Designing an antibody Fv against a y4mF family transcriptional regulator

The target is a y4mF family transcriptional regulator from Bacillaceae.

Target sequence: MNNDGRKHELVNQAIEDFGGLLQDYRRKYFLTLEDMASLVGCSASYIHRIEHGKRNPEIDFRIKVLTMGMNWSTERVYLFLEEVIYREQKRKAE

Starting Fv: VH: QVQLQQPGAELVKPGASVKMSCKASGYTFTDYWMTWVKQRPGQGLEWIGDILPGINIINYNEKFKSKATLTVDTSSSTAYMQLRSLTSEDSAVYYCARPGITDYYYGSIREYWGQGTSVTVSS VL: DIVLTQSPVSLAVSLGQRATISCRASESLNPPGIPLVYWYQQKPGQAPKLLIYRASNLLSGIPARFSGSGSRTDFTLTIHPVEADDVATYYCQQYSNDVRTFGGGTKLEIK

This is the structural model for those sequences.
């Protein structure tokens, strides 16, 4: 599926594979682990562990990374939060 | 050693389509974005779009959305760009490029470009 | 889309002197602390070659006489001292909201 102009796939990745999203961003924009860690305010080791699935950060920390480290717009963050809430509501209805 | 191999030239007729390849070797194809860039003779660089192989995320320049289609074949580590409804405006060199860091811990900052495919639309 | 305006369009500089190439963005590039601005060199018949990433970081293997600076809307590539091998066209490039744009290019010649 072509994701151009629609941010759905990136929002889904932010929920389902946050480490992959972060690594793909760093690689695309020439950011080292230290660069990302500095933007977010954490250790480079912590960024590395997130990218390799060794840490599963909570939603509040994900928002910090998305906004401060990956420069997501407010609109994209709202889409992320809407999807998180939708999935939680759907899980409870099952 | 990272290489991006592109065919050197394509001669095509107006109204036709052309599909060009960018064969990648020397790195994990699905780990990096592939970028496509157009350059008309004597002109500047124009970004066409980016594709992330494996999860099929594509970003297009709006100018090229109706002109170009980006695809990949992960089994052959090859990216493709198809240009449709060719006109003389499409005569240009088309580059593929792989930006990004090649090392997880100590980041090897590299950017690799193909040699370019020269497309000539004969009228 | 963000428009990048390069100036001058061309310049001629004596060997050993300083060349200064300007790139102005139509909007402040986000965030102000880490601008996603890149500088490329292109010689006739060749693919572009990355020189500077994220405004001011020199790529490994690029001579130290190349440097980049700037923030927000105004970015500069400086070549000092200019050598014969620097005859080329230089492009700035930015990323914003998953979109890339290039400046129009600046052609450097030896006076």
């Amino acid at each position: 599926m072509n994701n151009d102009g629609r941010k759905h796939e990136l929002v889904n990745q932010a929920i389902e594979d946050f480490g992959g999203l972060l690594q793909d961003y760093r690689r695309k924009y020439f950011l080292t682990l230290e660069d990302m860690a500095s933007l977010v305010g954490c250790s480079a080791s912590y960024i590395h562990r997130i990218e390799h699935g060794k840490r599963n950060p909570e939603i509040d920390f994900r928002i910090k990374v998305l906004t401060m480290g990956m420069n997501w717009s407010t609109e994209r963050v709202y889409l992320f939060l809407e999807e998180v809430i939708y999935r939680e509501q759907k899980r409870k209805a099952e | 050693q990272v290489q991006l191999q592109q065919p050197g030239a394509e001669l095509v007729k107006p109204g036709a389509s052309v599909k060009m390849s960018c064969k990648a070797s020397g790195y994990t194809f699905t780990d990096y974005w592939m970028t496509w860039v157009k350059q008309r003779p004597g002109q500047g660089l124009e970004w066409i779009g980016d594709i992330l192989p494996g999860i099929n995320i594509i970003n297009y320049n709006e100018k090229f959305k109706s002109k170009a289609t980006l695809t990949v074949d992960t089994s052959s580590s090859t990216a493709y760009m198809q240009l449709r409804s060719l006109t003389s405006e499409d005569s240009a060199v088309y580059y593929c490029a792989r930006p990004g860091i090649t090392d997880y811990y100590y980041g090897s900052i590299r950017e690799y470009w193909g040699q370019g495919t020269s497309v000539t639309v004969s009228s | 889309d963000i428009v990048l305006t390069q100036s001058p369009v061309s310049l001629a500089v004596s060997l050993g002197q300083r060349a200064t190439i300007s790139c102005r963005a139509s909007e402040s590039l986000n965030p102000p602390g880490i601008p996603l601005v890149y500088w490329y060199q292109q010689k006739p018949g060749q693919a572009p070659k990355l020189l500077i990433y994220r405004a001011s970081n020199l790529l490994s293997g690029i001579p130290a006489r190349f440097s980049g600076s700037g923030s927000r809307t105004d970015f500069t590539l400086t070549i000092h001292p200019v050598e014969a091998d620097d005859v080329a066209t230089y492009y700035c490039q930015q990323y914003s909201n998953d979109v890339r744009t290039f400046g129009g290019g600046t052609k450097l010649e030896i006076k």

All structures here are computed, so every effect on binding is a prediction rather than a measurement.

The first step is L:Y95L, and predicted affinity is essentially unchanged. (H: and L: mark the heavy and light chains, each numbered sequentially; target residues have no prefix.) In CDR-L3, the tyrosine rests against Tyr29. Leucine keeps that contact and reaches Lys28, while L:Asp98 gains polar bonds to both. An aromatic ring seems unnecessary here, but the starting design stays.

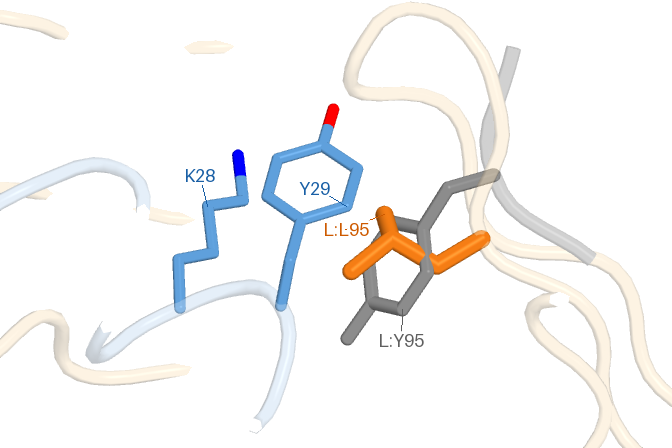
L:Y95L, with the old side chain in gray, the new one in orange, and target residues Lys28 and Tyr29 in blue. Only one of the repeated predictions is pictured each time, with dashes for its possible hydrogen bonds; the text follows the consensus of the predictions, so the two can differ.

With H:D50S, predicted affinity falls sharply. This CDR-H2 aspartate forms a salt bridge with Lys28, and the serine variant cannot be placed reliably on the target. A short, neutral side chain probably leaves the lysine's charge without a close partner. The aspartate is retained.

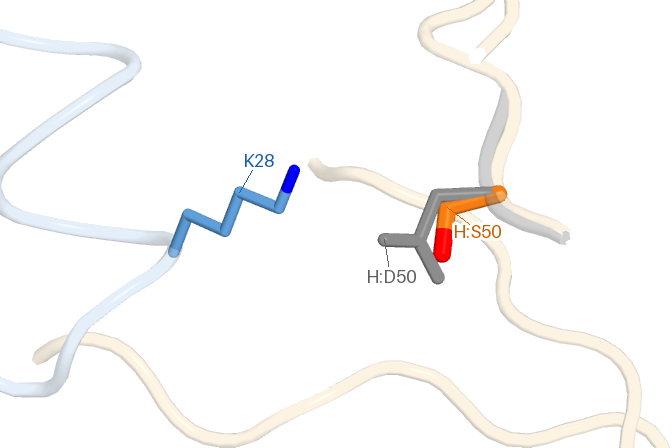
H:D50S overlaid on the earlier pose, with target Lys28.

Next comes H:W33Y/H:I101M, and predicted affinity rises. In CDR-H1, tyrosine lies against Lys28 as tryptophan did. In CDR-H3, isoleucine's contacts with Phe30, Leu31 and Thr32 give way to a methionine that only grazes Arg27. These contacts do not explain the gain, and neither replacement can be credited alone. Both enter the best design so far.

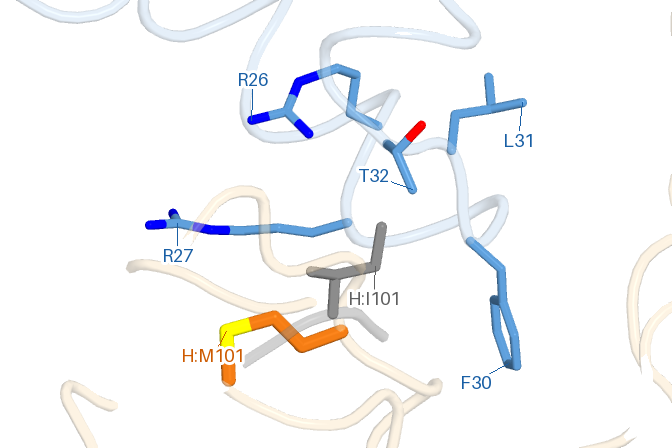
H:I101M with target Arg26, Arg27, Phe30, Leu31 and Thr32.

On that background, H:I109Y makes predicted affinity fall steeply. Both side chains at this CDR-H3 position contact Phe30, but the binder shifts. H:Tyr104 gains contacts with Arg26 and Arg27, while the H:Asp50 bridge to Lys28 breaks and H:Leu52 leaves Asp24. The larger ring may fit only by displacing the binder, and isoleucine stays.

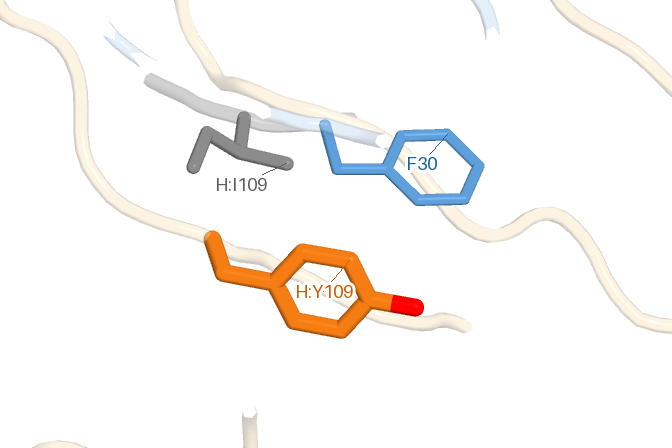
H:I109Y beside target Phe30.

The step H:T102I/L:R54Q brings a large fall in predicted affinity. H:Thr102 in CDR-H3 has no stable target contact, whereas L:Arg54 in CDR-L2 hydrogen-bonds to the Phe30 backbone, lies against Leu31 and pairs with Asp35. Glutamine cannot supply that charge, but the variant has no dependable pose, and this step cannot separate the two replacements. Both are dropped.

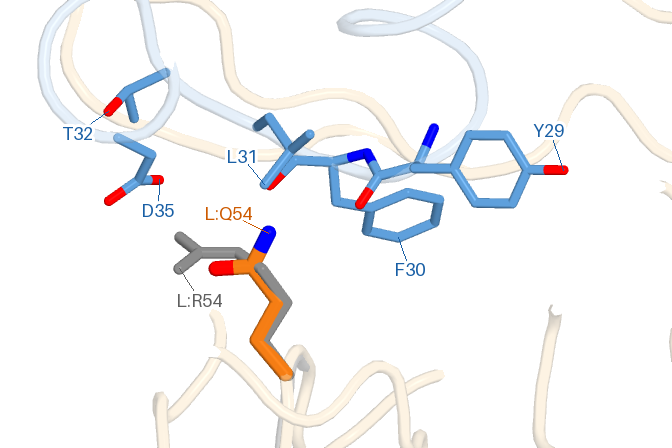
L:R54Q overlaid on the earlier pose, with target Tyr29, Phe30, Leu31, Thr32 and Asp35.

After H:Y104I/H:Y105P, predicted affinity holds about level. These CDR-H3 tyrosines merely brush Leu33 and His48, respectively, and their replacements make no lasting contact. The rings appear to contribute little, and this stretch of loop tolerates even proline. The best design so far is unchanged.

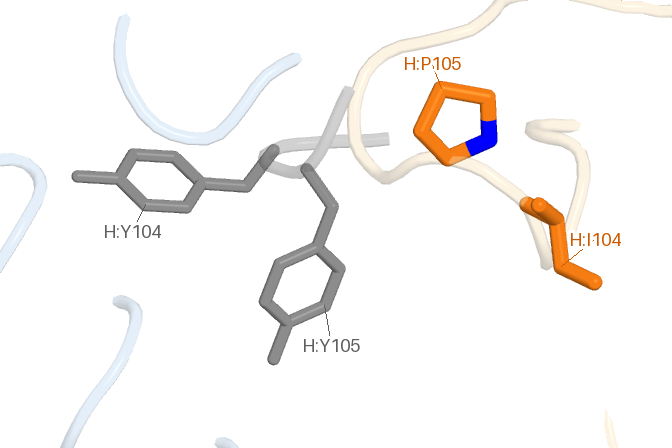
H:Y104I/H:Y105P, with the old binder overlaid on the new pose and no target residue near enough to draw.

For H:D50Q/H:M101Q/H:I109Q/L:Y95E, predicted affinity falls a long way. H:Gln50 loses the salt bridge to Lys28, and H:Gln109 hardly reaches Phe30. In a shifted pose, L:Glu95 pairs with Lys28 and H:Gln101 meets Arg27 and Lys28, but H:Asp31 loses its hold on Arg27. The new polar contacts apparently cannot make up for the original charge pairs and hydrophobic packing. Nothing is kept.

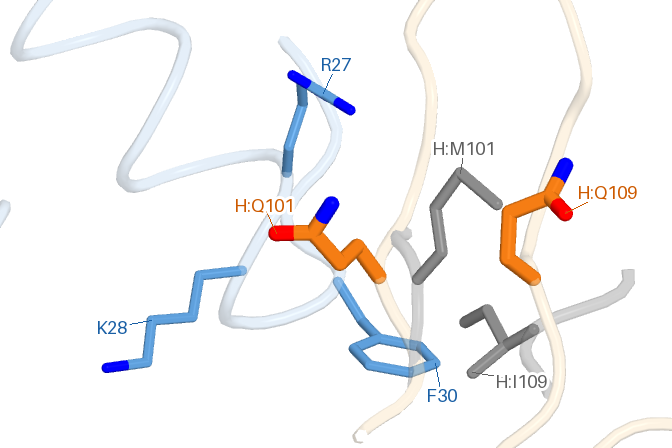
H:M101Q/H:I109Q with target Arg27, Lys28 and Phe30, the old binder overlaid on the new pose.

With H:L52I/H:Y104V/L:P32N/L:Y38H, predicted affinity falls. H:Ile52 in CDR-H2 loses leucine's contact with Asp24, and L:His38 in CDR-L1 still touches Phe30 but lacks tyrosine's hydrogen bond to the Tyr29 backbone. H:Val104 finds Gln23, Arg26 and Arg27, and L:Asn32 bonds to the Met68 backbone. The binder moves, however, and the salt bridges from H:Asp31 and H:Asp50 break, plausibly outweighing those gains. The set is discarded.

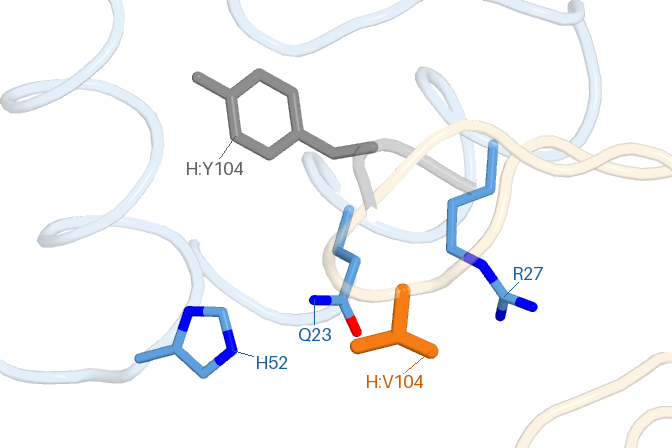
H:Y104V with target Gln23, Arg27 and His52, the old binder overlaid on the new pose.

Taken alone, H:T102I causes a steep fall in predicted affinity. Isoleucine adds a contact with Thr32 where threonine had no steady partner, so the contacts do not account for the loss. Perhaps the small polar residue supports the shape of CDR-H3, and it stays. This replacement could also explain the earlier fall with L:R54Q, whose own effect remains unknown.

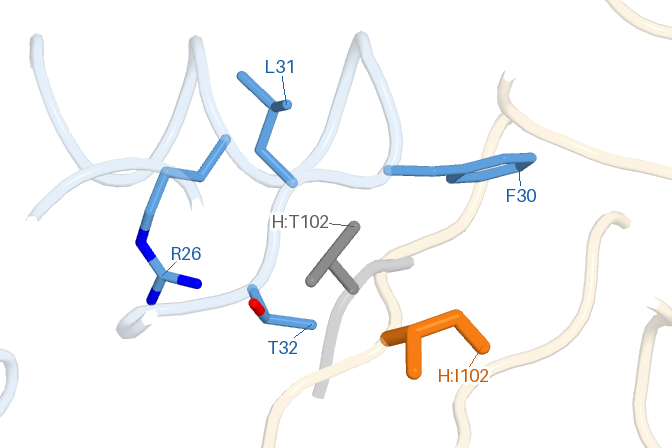
H:T102I with target Arg26, Phe30, Leu31 and Thr32.

The next step is H:I55L/H:G100D/H:T102S/H:E111T, and predicted affinity falls heavily. Beforehand, H:Ile55 in CDR-H2 skims Glu9 and Gln13. In CDR-H3, H:Gly100 skims Arg27 and Phe30, H:Thr102 has no steady partner, and H:Glu111 leans on Phe30. No reliable pose emerges afterward. Aspartate may crowd the space that glycine leaves open, but the cause is unresolved, and none of these is adopted.

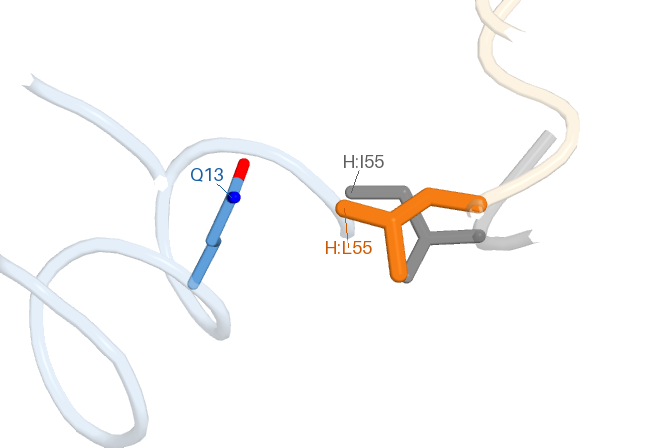
H:I55L beside target Gln13.

Under H:Y33H/H:D50E/H:I57L/H:Y105R, predicted affinity falls sharply. H:His33 still lies against Lys28 and H:Glu50 still bridges to it. H:Leu57 in CDR-H2 extends the Leu10 contact to Arg6 and Glu9, while H:Arg105 gives up only a faint touch on His48. The contacts offer no clear explanation, so preserving a salt bridge is evidently no guarantee. The variant is set aside.

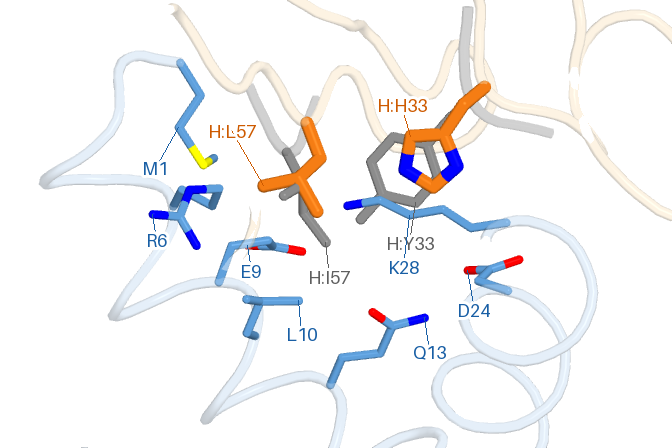
H:Y33H/H:I57L with target Met1, Arg6, Glu9, Leu10, Gln13, Asp24 and Lys28.

H:Y33R/H:I109F/L:P31K/L:D98N gives a large fall in predicted affinity. The original residues contact Lys28, Phe30, Asn71 and Arg76, respectively, and the variant has no trustworthy pose. Arginine beside Lys28 could be repelled, asparagine cannot form the salt bridge to Arg76, and phenylalanine may crowd Phe30. Any of these could contribute, and all the replacements are rejected.

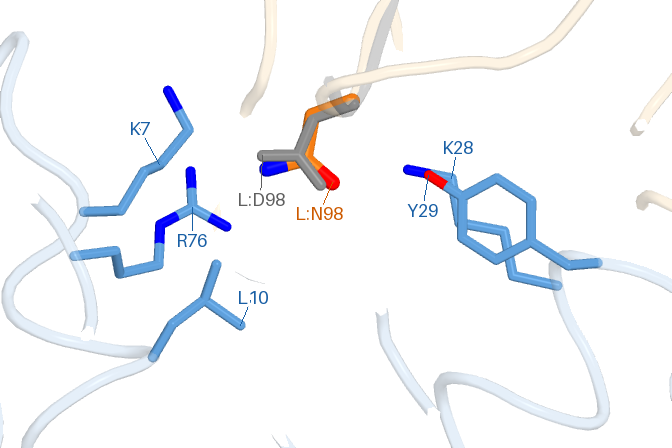
L:D98N overlaid on the earlier pose, with target Lys7, Leu10, Lys28, Tyr29 and Arg76.

With H:D31E/H:G100A, predicted affinity falls far below that of the best design so far. H:Asp31 in CDR-H1 holds Arg27 through packing, a backbone hydrogen bond and a salt bridge, and H:Gly100 lightly touches Arg27 and Phe30. Each replacement adds just one carbon, yet the binding pose becomes uncertain. At least one of these positions seems to have strict geometric needs, and both stay as they were.

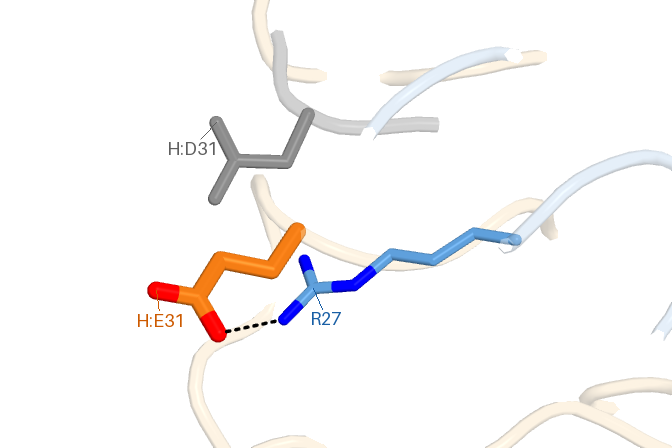
H:D31E beside target Arg27.

For H:I57W/H:Y104S/H:Y105N/L:Y95L, predicted affinity rises. H:Trp57 keeps the Leu10 contact, the small polar CDR-H3 residues make no steady contact, and L:Leu95 touches Lys28 as well as Tyr29. Elsewhere, H:Ile55 settles against Glu9 and Leu10 and L:Asn97 bonds to Asn71, though H:Asp31 loses some packing with Arg27. Since L:Y95L and removal of the CDR-H3 tyrosines were neutral earlier, the broad tryptophan ring is a plausible contributor, but it is not tested alone. The whole set is carried forward.

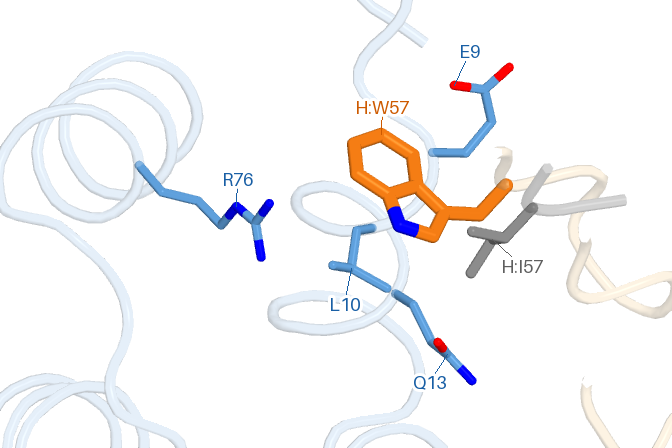
H:I57W with target Glu9, Leu10, Gln13 and Arg76.

Then comes H:D31S/H:Y33E/H:G100S/L:Y38G, and predicted affinity falls steeply. H:Glu33 gains a salt bridge to Lys28 and H:Ser100 presses on Phe30. However, H:Ser31 scarcely reaches Arg27, L:Gly38 gives up both the Tyr29 backbone bond and the Phe30 contact, and the pose changes. A new charge pair again seems a poor trade for established contacts. None of this is retained.

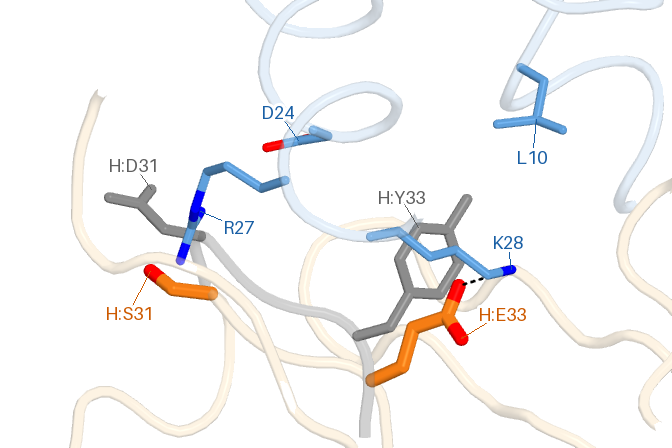
H:D31S/H:Y33E with target Leu10, Asp24, Arg27 and Lys28.

L:S96T leaves predicted affinity about where it was. Neither serine nor threonine at this CDR-L3 position engages the target consistently, so the added methyl group presumably has little to act on. Serine stays.

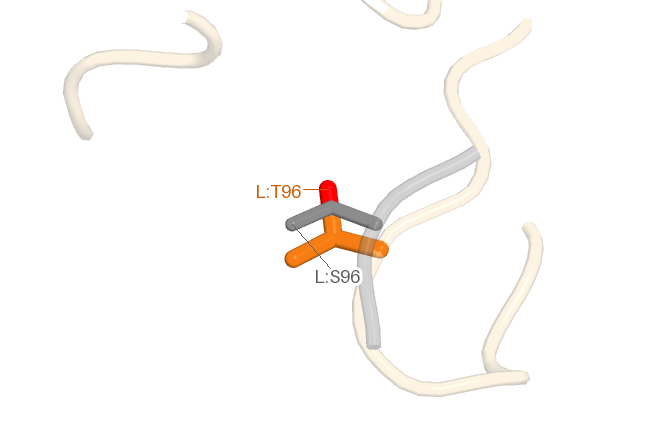
L:S96T, with no target residue near enough to draw.

After H:I55L/L:R54W, predicted affinity falls greatly. H:Ile55 had been lying against Glu9, Leu10 and Gln13, and L:Arg54 bonding to Asp35 and the Phe30 backbone. The variant cannot be positioned with confidence. Bulky, neutral tryptophan cannot replace the salt bridge, but leucine's different branching may matter too. Neither replacement is kept.

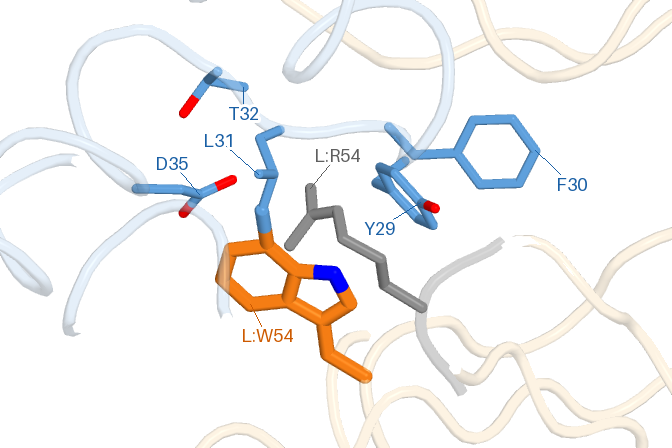
L:R54W with target Tyr29, Phe30, Leu31, Thr32 and Asp35.

With L:L36Y, predicted affinity rises. Leucine at this CDR-L1 position contacts Tyr29, while tyrosine spans Tyr29 and Leu31, probably covering this hydrophobic patch more fully. L:Arg54 also meets Leu31, and L:Asp98 and L:Arg100 gain hydrogen bonds to Lys28. In exchange, L:Asp98 loses a salt bridge to Lys28, L:Asn97 its bond to Asn71, and L:Ile34 its contact with Asp35. The replacement is kept.

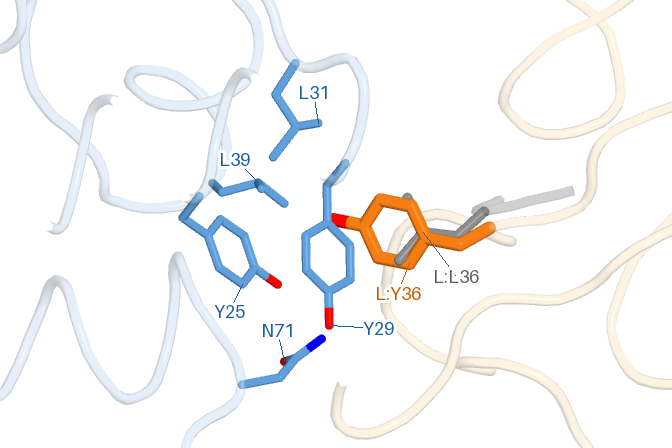
L:L36Y with target Tyr25, Tyr29, Leu31, Leu39 and Asn71.

The best design overall therefore carries H:W33Y/H:I57W/H:I101M/H:Y104S/H:Y105N/L:L36Y/L:Y95L. Its predicted affinity is far above that of the start, and its interface is modeled with confidence.

Final Fv: VH: QVQLQQPGAELVKPGASVKMSCKASGYTFTDYYMTWVKQRPGQGLEWIGDILPGINWINYNEKFKSKATLTVDTSSSTAYMQLRSLTSEDSAVYYCARPGMTDSNYGSIREYWGQGTSVTVSS VL: DIVLTQSPVSLAVSLGQRATISCRASESLNPPGIPYVYWYQQKPGQAPKLLIYRASNLLSGIPARFSGSGSRTDFTLTIHPVEADDVATYYCQQLSNDVRTFGGGTKLEIK

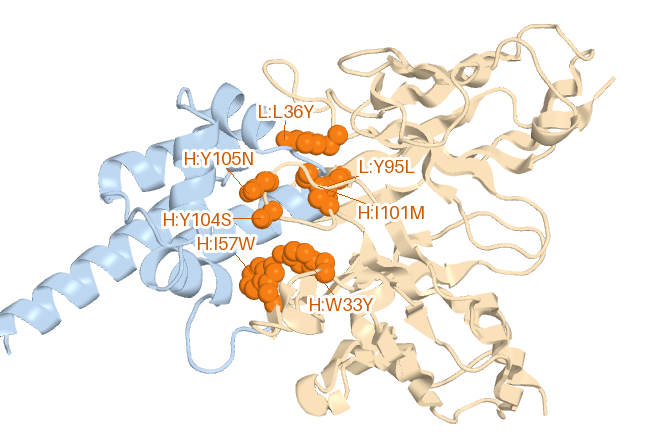
The whole final complex, with the target pale blue, the binder pale orange, and side chains that differ from the start as orange spheres.

The predictions favor a binder that surrounds the target stretch from Arg27 to Leu31 and pairs the nearby charges. That means aspartates at H:31 for Arg27, H:50 for Lys28 and L:98 for Arg76, and arginine at L:54 for Asp35, although only H:Asp50 is tested alone. Phe30 is best enclosed by the aliphatic and aromatic side chains of H:Pro99, H:Ile109, L:Tyr38, L:Leu50 and L:Tyr53.

Around that core, the clearest predicted gain is tyrosine at L:36, covering Tyr29 and Leu31. H:Tyr33 against Lys28, H:Met101 against Thr32, and H:Trp57 against His8, Glu9 and Leu10 are favored as parts of combinations. L:95 accepts leucine or tyrosine. H:104 and H:105 tolerate varied side chains, with serine and asparagine hydrogen-bonding to Arg26 and His48 in the final model.

The predictions disfavor serine at H:50, tyrosine at H:109 and isoleucine at H:102, as well as the combinations that enlarge H:Gly100 or replace H:Asp31, L:Tyr38 or L:Arg54. They also warn against gaining contacts by moving the binder, since every shifted pose here comes with lower predicted affinity.